Q: The target is a polyketide cyclase from Mycobacteriaceae, or possibly one domain of it: MAESTTAQDTLRGEILNAALYDWVPMVEVNQIVTLQELAATDAERFGLVTTVIRALLDDGLVGVGDLPGDGNQTPDWGLSVDAVIARIHDEYVVHHGEPIEWEFRIWIGLTAKGRVVAEQLAAQAKTEGA
The starting design is a minibinder of 85 residues: SKKDEALEVIEKMIEAADEESEEYEKLIEFYNDVKNTDDIEEILKILVELAKYLLIRGDFKNEEIMRELEELILKILREMEAENE

A model of the two together, with the target as the first chain:
């Protein structure tokens, strides 16, 4: 069963916004879901997170990988979208009870396209808040 | 308490850091941020931002203390997840 569209939109926007400032580790993704109560069960949490990250990858907005070195790089394991999601499933879902396996081992960063989208969303939020 | 545990971890980091570094001053800021709140959600956010700072920008080299921080973040998150079930 797919997660609610509102929860997906919220998590997507929060990841993009956080990624404007620094690369985003999986623990931060998990924190967003927990603190904003976006999922009621582990099954809903896992489905929500994997669905949103897959959508971000499919849209070409993010890269996922190890923490990059110095420079302006985006995390990138160099894998297909299916392979990235399979790895996240293994480390984050199957080994959720062993957070050292995923907490600061999986990093998300913006692509050039993703930065444009994230900046547009941030600009919209400022206009509405001003 | 989780607040006391957070302050103790950051104190260890401050003691291990170079007193002349920008990292030292940032650690003091994180310590004070934790000290000035009793909200466990805010403490968690501060600890995650601290870990990101150290991993991304910091020169902090003490892997044992870094692991203590990571484990505390885990502990707080798991307790919050259990409360939401």
How does it sit on the target?

A: The binder presents its third and fourth helices. Helix 3 runs from the target's Leu35 and Gln31 toward its aromatic Trp23, Phe104 and Trp107, while helix 4 lies against the target's Phe104, Pro99 and Thr34. Every structure and binding outcome here is computed rather than measured.

Q: With that design as the template, what does L55E do?

A: Predicted affinity is about the same, so the template stays. On binder helix 3, glutamate rests against the target's Phe104 and Trp107 as leucine does. Its methylene groups may supply enough nonpolar surface for those rings despite the charged tip.

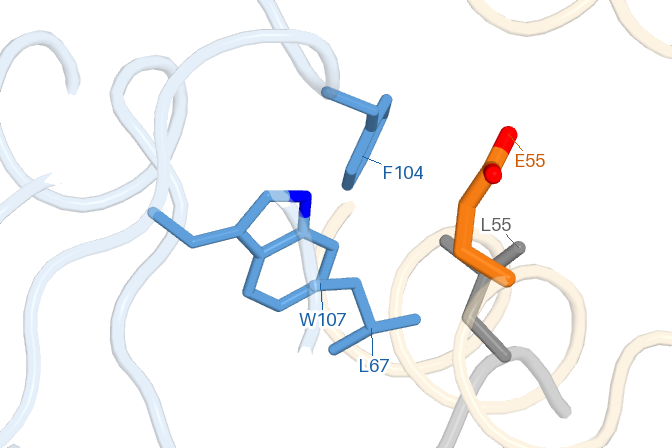
L55E is shown with the old side chain in gray, the new one in orange, and target residues Leu67, Phe104 and Trp107 in blue. The close-ups each come from a single predicted structure, whose polar contacts are dashed; the text follows the consensus of the predictions, so the two can differ.

Q: What about K45I+E81K?

A: The modelled interface deteriorates sharply, and the binder cannot be placed reliably. In the template, Lys45 on helix 3 touches the target's Leu35, while Glu81 on helix 4 hydrogen-bonds to the target's Asn30 and meets its Thr34 and Arg45. Lysine might repel that arginine, but neither mutation can be blamed alone.

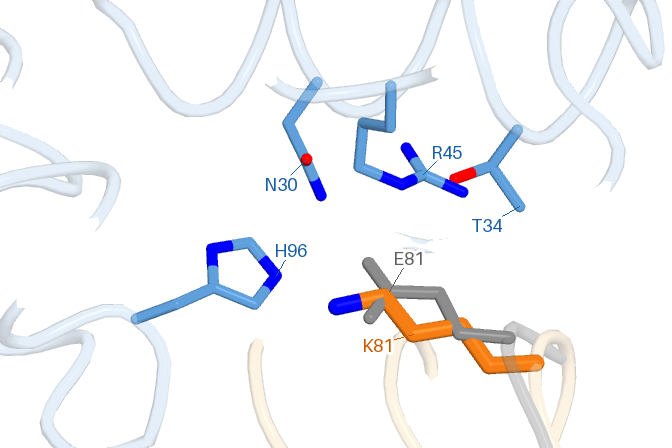
E81K is overlaid on the template's pose beside target residues Asn30, Thr34, Arg45 and His96.

Q: How does E70H fare?

A: Predicted affinity is lower. Glu70, on binder helix 4, lies against the target's Phe104 and near its similarly charged Glu103. Histidine keeps the ring contact and hydrogen-bonds to Glu103, which looks favorable, so the contacts do not explain the decline.

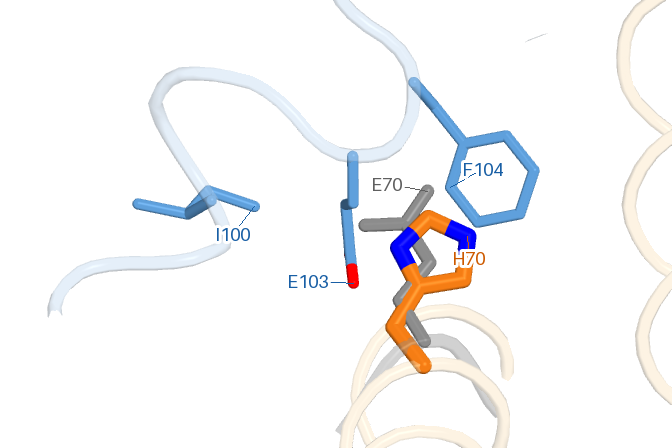
E70H appears with target residues Ile100, Glu103 and Phe104.

Q: And E70F at the same position?

A: It is predicted to impair binding severely. A phenyl ring could in principle pair with the target's Phe104, which the template's glutamate touches, but no dependable binding arrangement emerges.

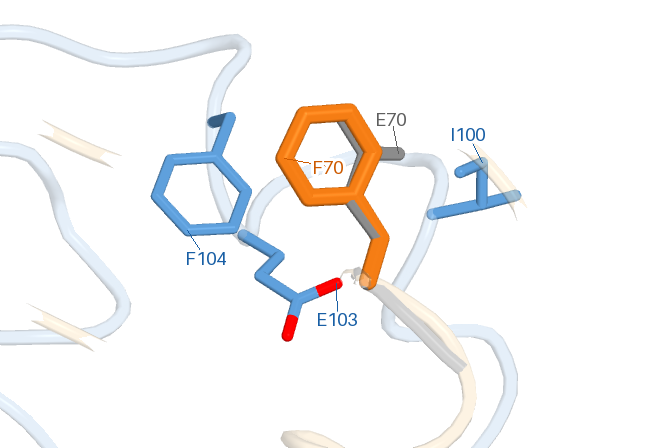
E70F is superimposed on the template's pose near target residues Ile100, Glu103 and Phe104.

Q: What happens with E70L?

A: Predicted affinity decreases steeply, and the binder's placement is uncertain. Leucine removes the negative charge near the target's Glu103 without adding a ring, so aromatic bulk alone seems unlikely to explain the losses here.

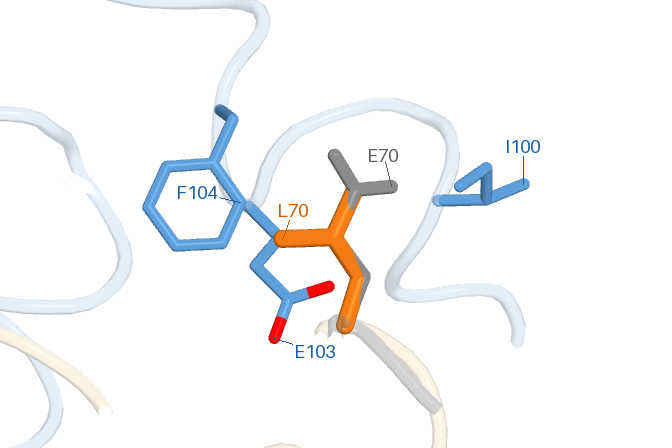
E70L is laid over the template's pose with target residues Ile100, Glu103 and Phe104.

Q: How about E70M?

A: Predicted affinity is again much lower, with no trustworthy pose. Even flexible methionine cannot replace the binder's Glu70, suggesting that this spot beside the target's Glu103 prefers a strongly polar side chain. The starting design remains the template.

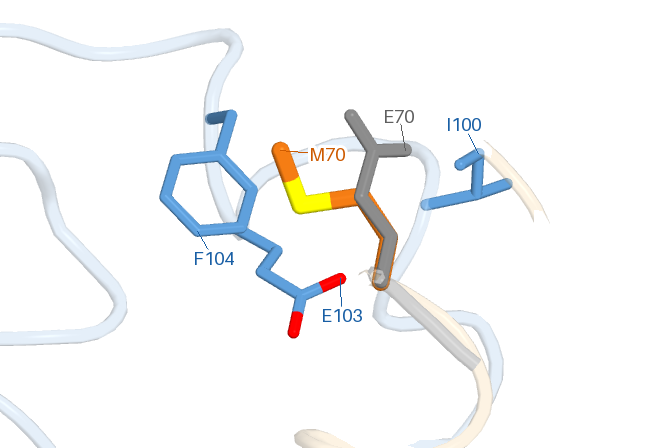
E70M is set on the template's pose beside target residues Ile100, Glu103 and Phe104.

Q: What does E41K+E70R do?

A: The modelled interface improves, and this variant becomes the template. Lys41 on binder helix 3 touches the target's Leu35, as the glutamate does. The binder's Arg70 keeps contact with the target's Phe104 and forms a salt bridge with its Glu103, while the bridge between binder Arg57 and target Asp22 disappears. The new charge pair is a tempting explanation, but this variant cannot separate the two mutations.

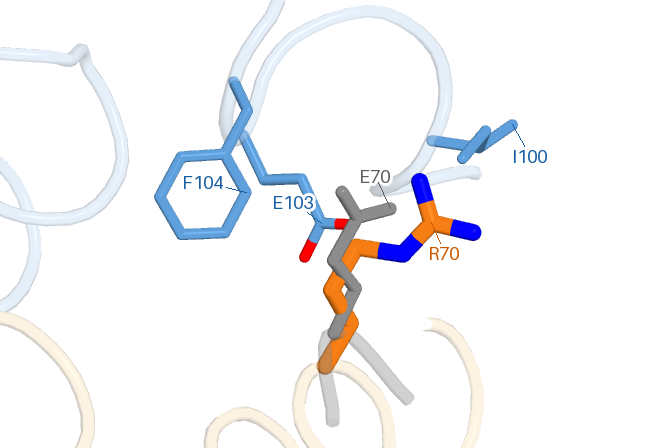
E70R is shown among target residues Ile100, Glu103 and Phe104.

Q: On that template, what comes of A51V?

A: Predicted affinity is essentially unchanged, and the mutation is not kept. Either side chain on binder helix 3 meets the target's Phe104, though with valine the binder's Arg70 loses its packing against target Glu103. There seems to be room for a little more bulk, but no reward.

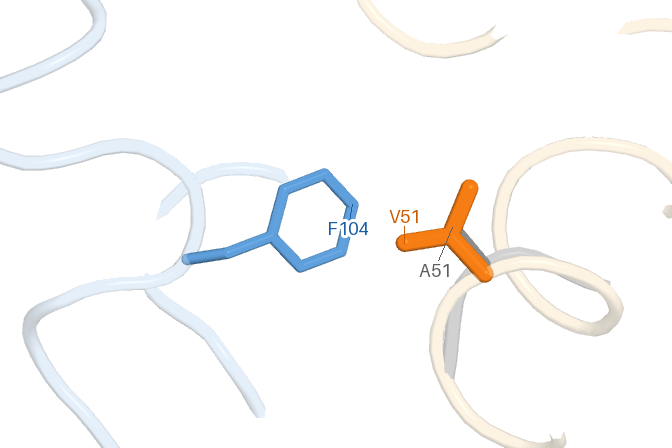
A51V appears next to target residue Phe104.

Q: What is the effect of I56F?

A: The modelled interface deteriorates greatly. Ile56 on binder helix 3 nestles against the target's Asp22, Trp23 and Trp107, whereas phenylalanine retains only Trp23. A flat, rigid ring probably fits this spot less well than a compact, branched chain.

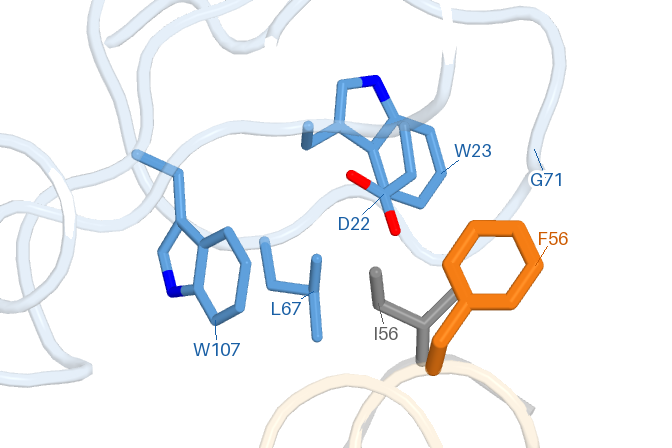
I56F is drawn with target residues Asp22, Trp23, Leu67, Gly71 and Trp107.

Q: How does L55D compare with the template?

A: Predicted affinity is far lower. Where leucine sits against the target's Phe104 and Trp107, aspartate only grazes them and nearby Leu67. The salt bridge from binder Arg70 to target Glu103 also goes. Since glutamate is tolerated in the starting design, shorter reach is a likelier cause than charge alone.

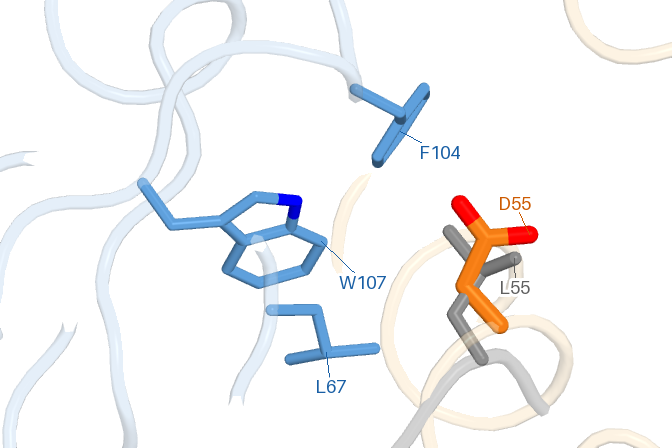
L55D is shown beside target residues Leu67, Phe104 and Trp107.

Q: What about L44Y+K52V?

A: The pair is predicted to impair binding heavily, leaving no reliable pose. Both positions are on binder helix 3. Leu44 normally touches the target's Gln31 and Leu35, while Lys52 meets the target's Pro25, hydrogen-bonds to its Trp23 backbone and forms a salt bridge with its Glu28. Valine cannot make those polar links and tyrosine may be too bulky, but their shares are unresolved.

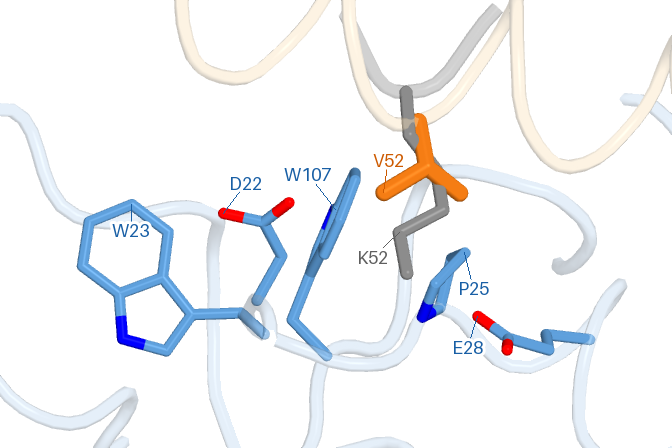
K52V appears with target residues Asp22, Trp23, Pro25, Glu28 and Trp107.

Q: And M80I?

A: Predicted affinity increases, and the mutation joins the template. Met80 on binder helix 4 touches the target's Leu35, and isoleucine reaches its Thr34 as well. The branched chain plausibly fits this stretch of target helix more snugly, even though binder Glu81 loses its hydrogen bond to target Asn30. The binder's Glu85 also no longer sits near the target's Asp42, which may ease repulsion.

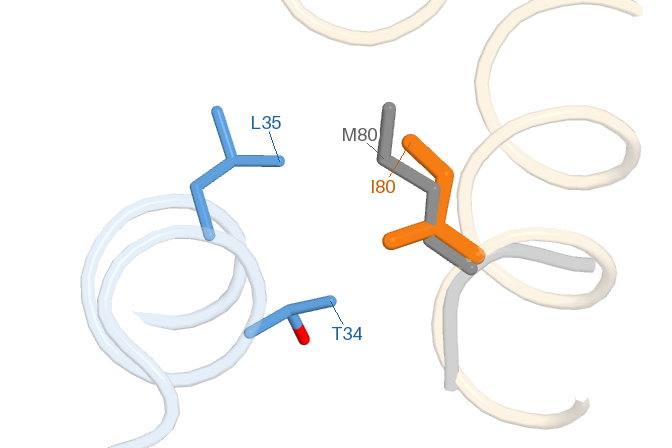
M80I is drawn beside target residues Thr34 and Leu35.

Q: What does L74K do?

A: The modelled interface deteriorates drastically, with no dependable placement of the binder. Leu74 on binder helix 4 rests on the target's Pro99, and a long, charged side chain is probably hard to accommodate against that nonpolar ring.

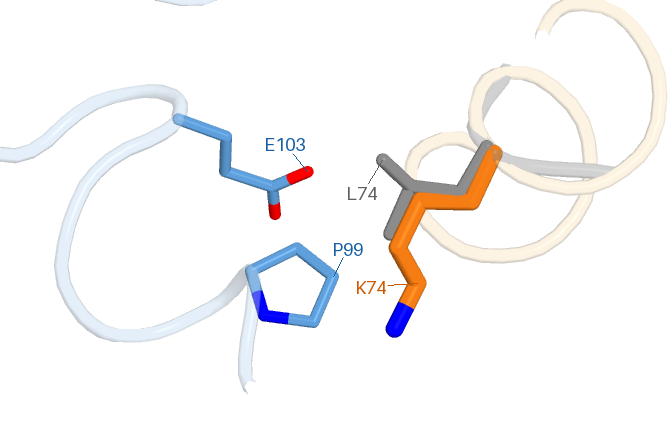
L74K is overlaid on the template's pose near target residues Pro99 and Glu103.

Q: How does L55S fare?

A: Predicted affinity decreases sharply. Serine keeps leucine's contact with the target's Trp107 but loses its Phe104, and binder Lys52 stops packing against target Glu28. Together with the glutamate and aspartate variants, this suggests that binder position 55 needs enough length to engage both rings.

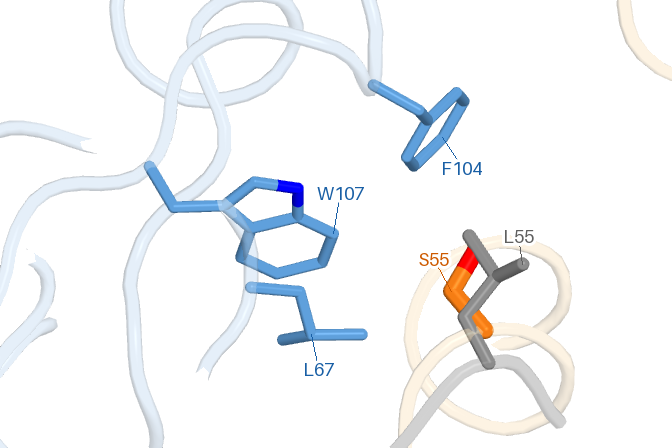
L55S is shown with target residues Leu67, Phe104 and Trp107.

Q: What happens with L44W?

A: It is predicted to impair binding greatly. Tryptophan keeps leucine's contacts with the target's Gln31 and Leu35 and adds its Thr34, but the binder's Leu77 and Ile80 both lose that threonine. The large ring may be displacing helix 4. New contacts elsewhere, from binder Val48 to target Val27 and binder Ile73 to target Phe104, apparently do not compensate.

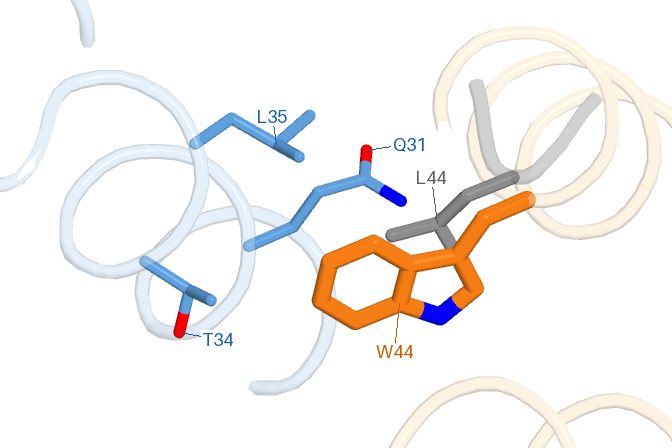
L44W appears beside target residues Gln31, Thr34 and Leu35.

Q: And L74A?

A: Predicted affinity holds about level, and the template keeps leucine. Alanine still touches the target's Pro99, so a small nonpolar group seems sufficient where lysine is not tolerated. Other contacts shift: binder Leu44 leaves the target's Gln31 and Leu35, binder Lys45 moves from Leu35 to Gln31, and binder Val48 and Ile73 gain the target's Val27 and Phe104, respectively.

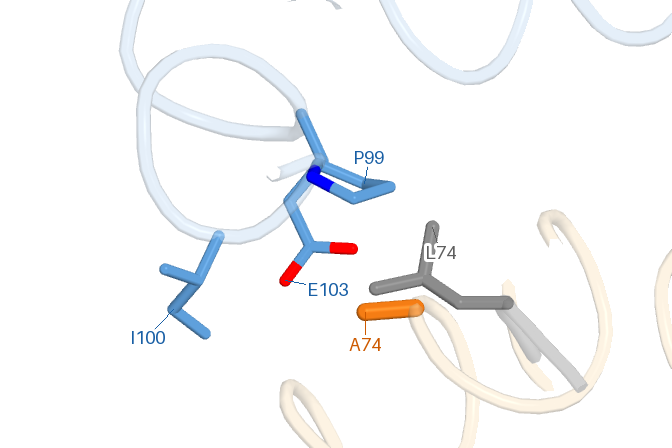
L74A is drawn with target residues Pro99, Ile100 and Glu103.

Q: What is the effect of L77P?

A: Predicted affinity is much lower. Leu77 on binder helix 4 lies against the target's Gln31 and Thr34, while proline merely brushes Thr34. The binder's Asn84 also loses its hydrogen bond to that threonine's backbone. Proline lacks the amide hydrogen that a helix relies on, so distortion probably compounds the lost packing.

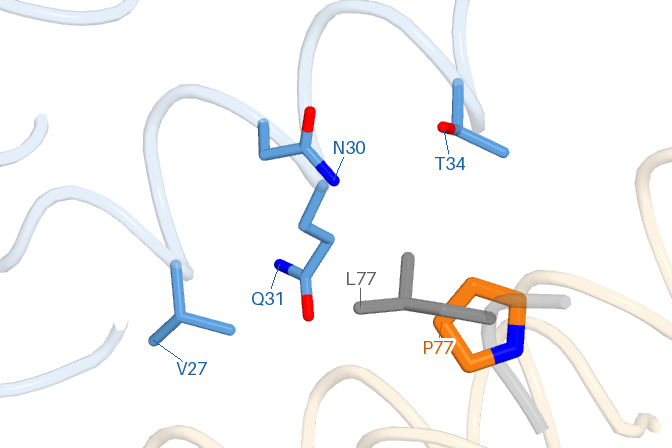
L77P is shown near target residues Val27, Asn30, Gln31 and Thr34.

Q: What about R70E?

A: It is predicted to improve binding and is carried forward. Restoring glutamate gives up the salt bridge to the target's Glu103, keeps its Phe104 and adds its Ile100. The binder's Val48, Arg67 and Glu71 gain contacts with the target's Val27, Ile100 and Pro99, respectively. Binder Glu49 is no longer close to target Asp22, although binder Lys52 loses its hydrogen bond to target Trp23. Better overall seating may outweigh the lost polar links. The result also hints that E41K drives the gain in E41K+E70R, though no variant tests it alone.

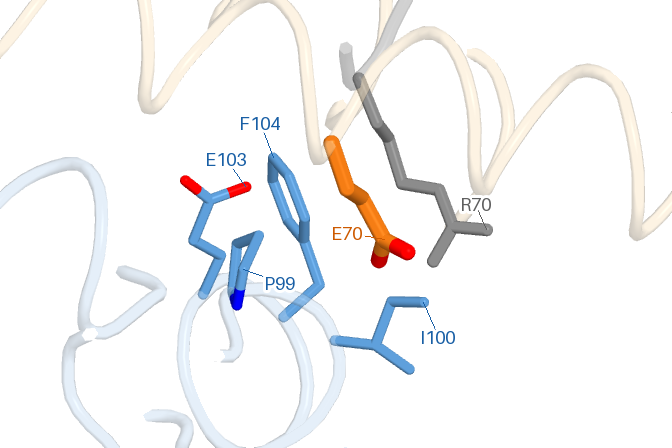
R70E appears with target residues Pro99, Ile100, Glu103 and Phe104.

Q: Which design is best overall?

A: It is the starting design with E41K+M80I, whose predicted affinity is far higher than the start's and whose interface is confidently modelled: SKKDEALEVIEKMIEAADEESEEYEKLIEFYNDVKNTDDIKEILKILVELAKYLLIRGDFKNEEIMRELEELILKILREIEAENE

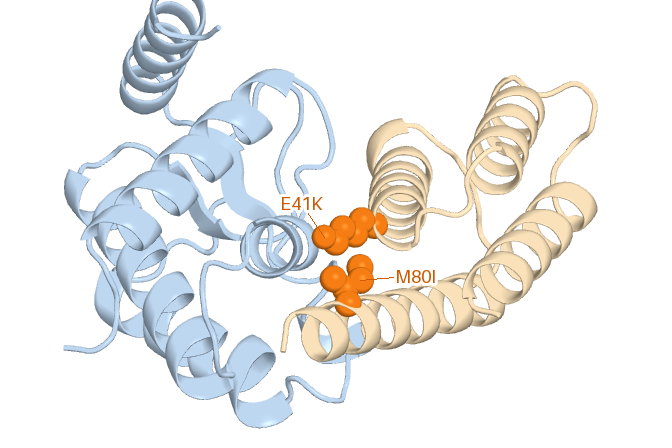
The whole final complex shows the target in pale blue and the binder in pale orange, with the E41K and M80I side chains as orange spheres.

Q: What does this target want from a binder?

A: The predictions favor two intact helices with well-fitted, mostly aliphatic side chains. At the target's aromatic patch, binder position 55 needs the reach of leucine or glutamate, position 56 suits isoleucine, and position 51 accepts alanine or valine. Around the target's Gln31, Thr34 and Leu35, they favor the binder's Leu44, Leu77 and Ile80. Against the target's Pro99, binder position 74 takes leucine or alanine.

Among the binder's charged residues, glutamate fares best at position 70 despite the nearby target Glu103. The best model also has binder Lys41 against target Leu35, and pairs binder Lys52 with target Glu28 and binder Glu81 with target Arg45, though these positions are tested only in double mutations.

The predictions disfavor tryptophan at binder position 44, phenylalanine at 56, short polar side chains at 55, histidine or hydrophobic residues at 70, lysine at 74 and proline at 77. An added hydrogen bond, salt bridge or larger ring does not by itself raise predicted affinity, and the fit of both helices together appears to matter more.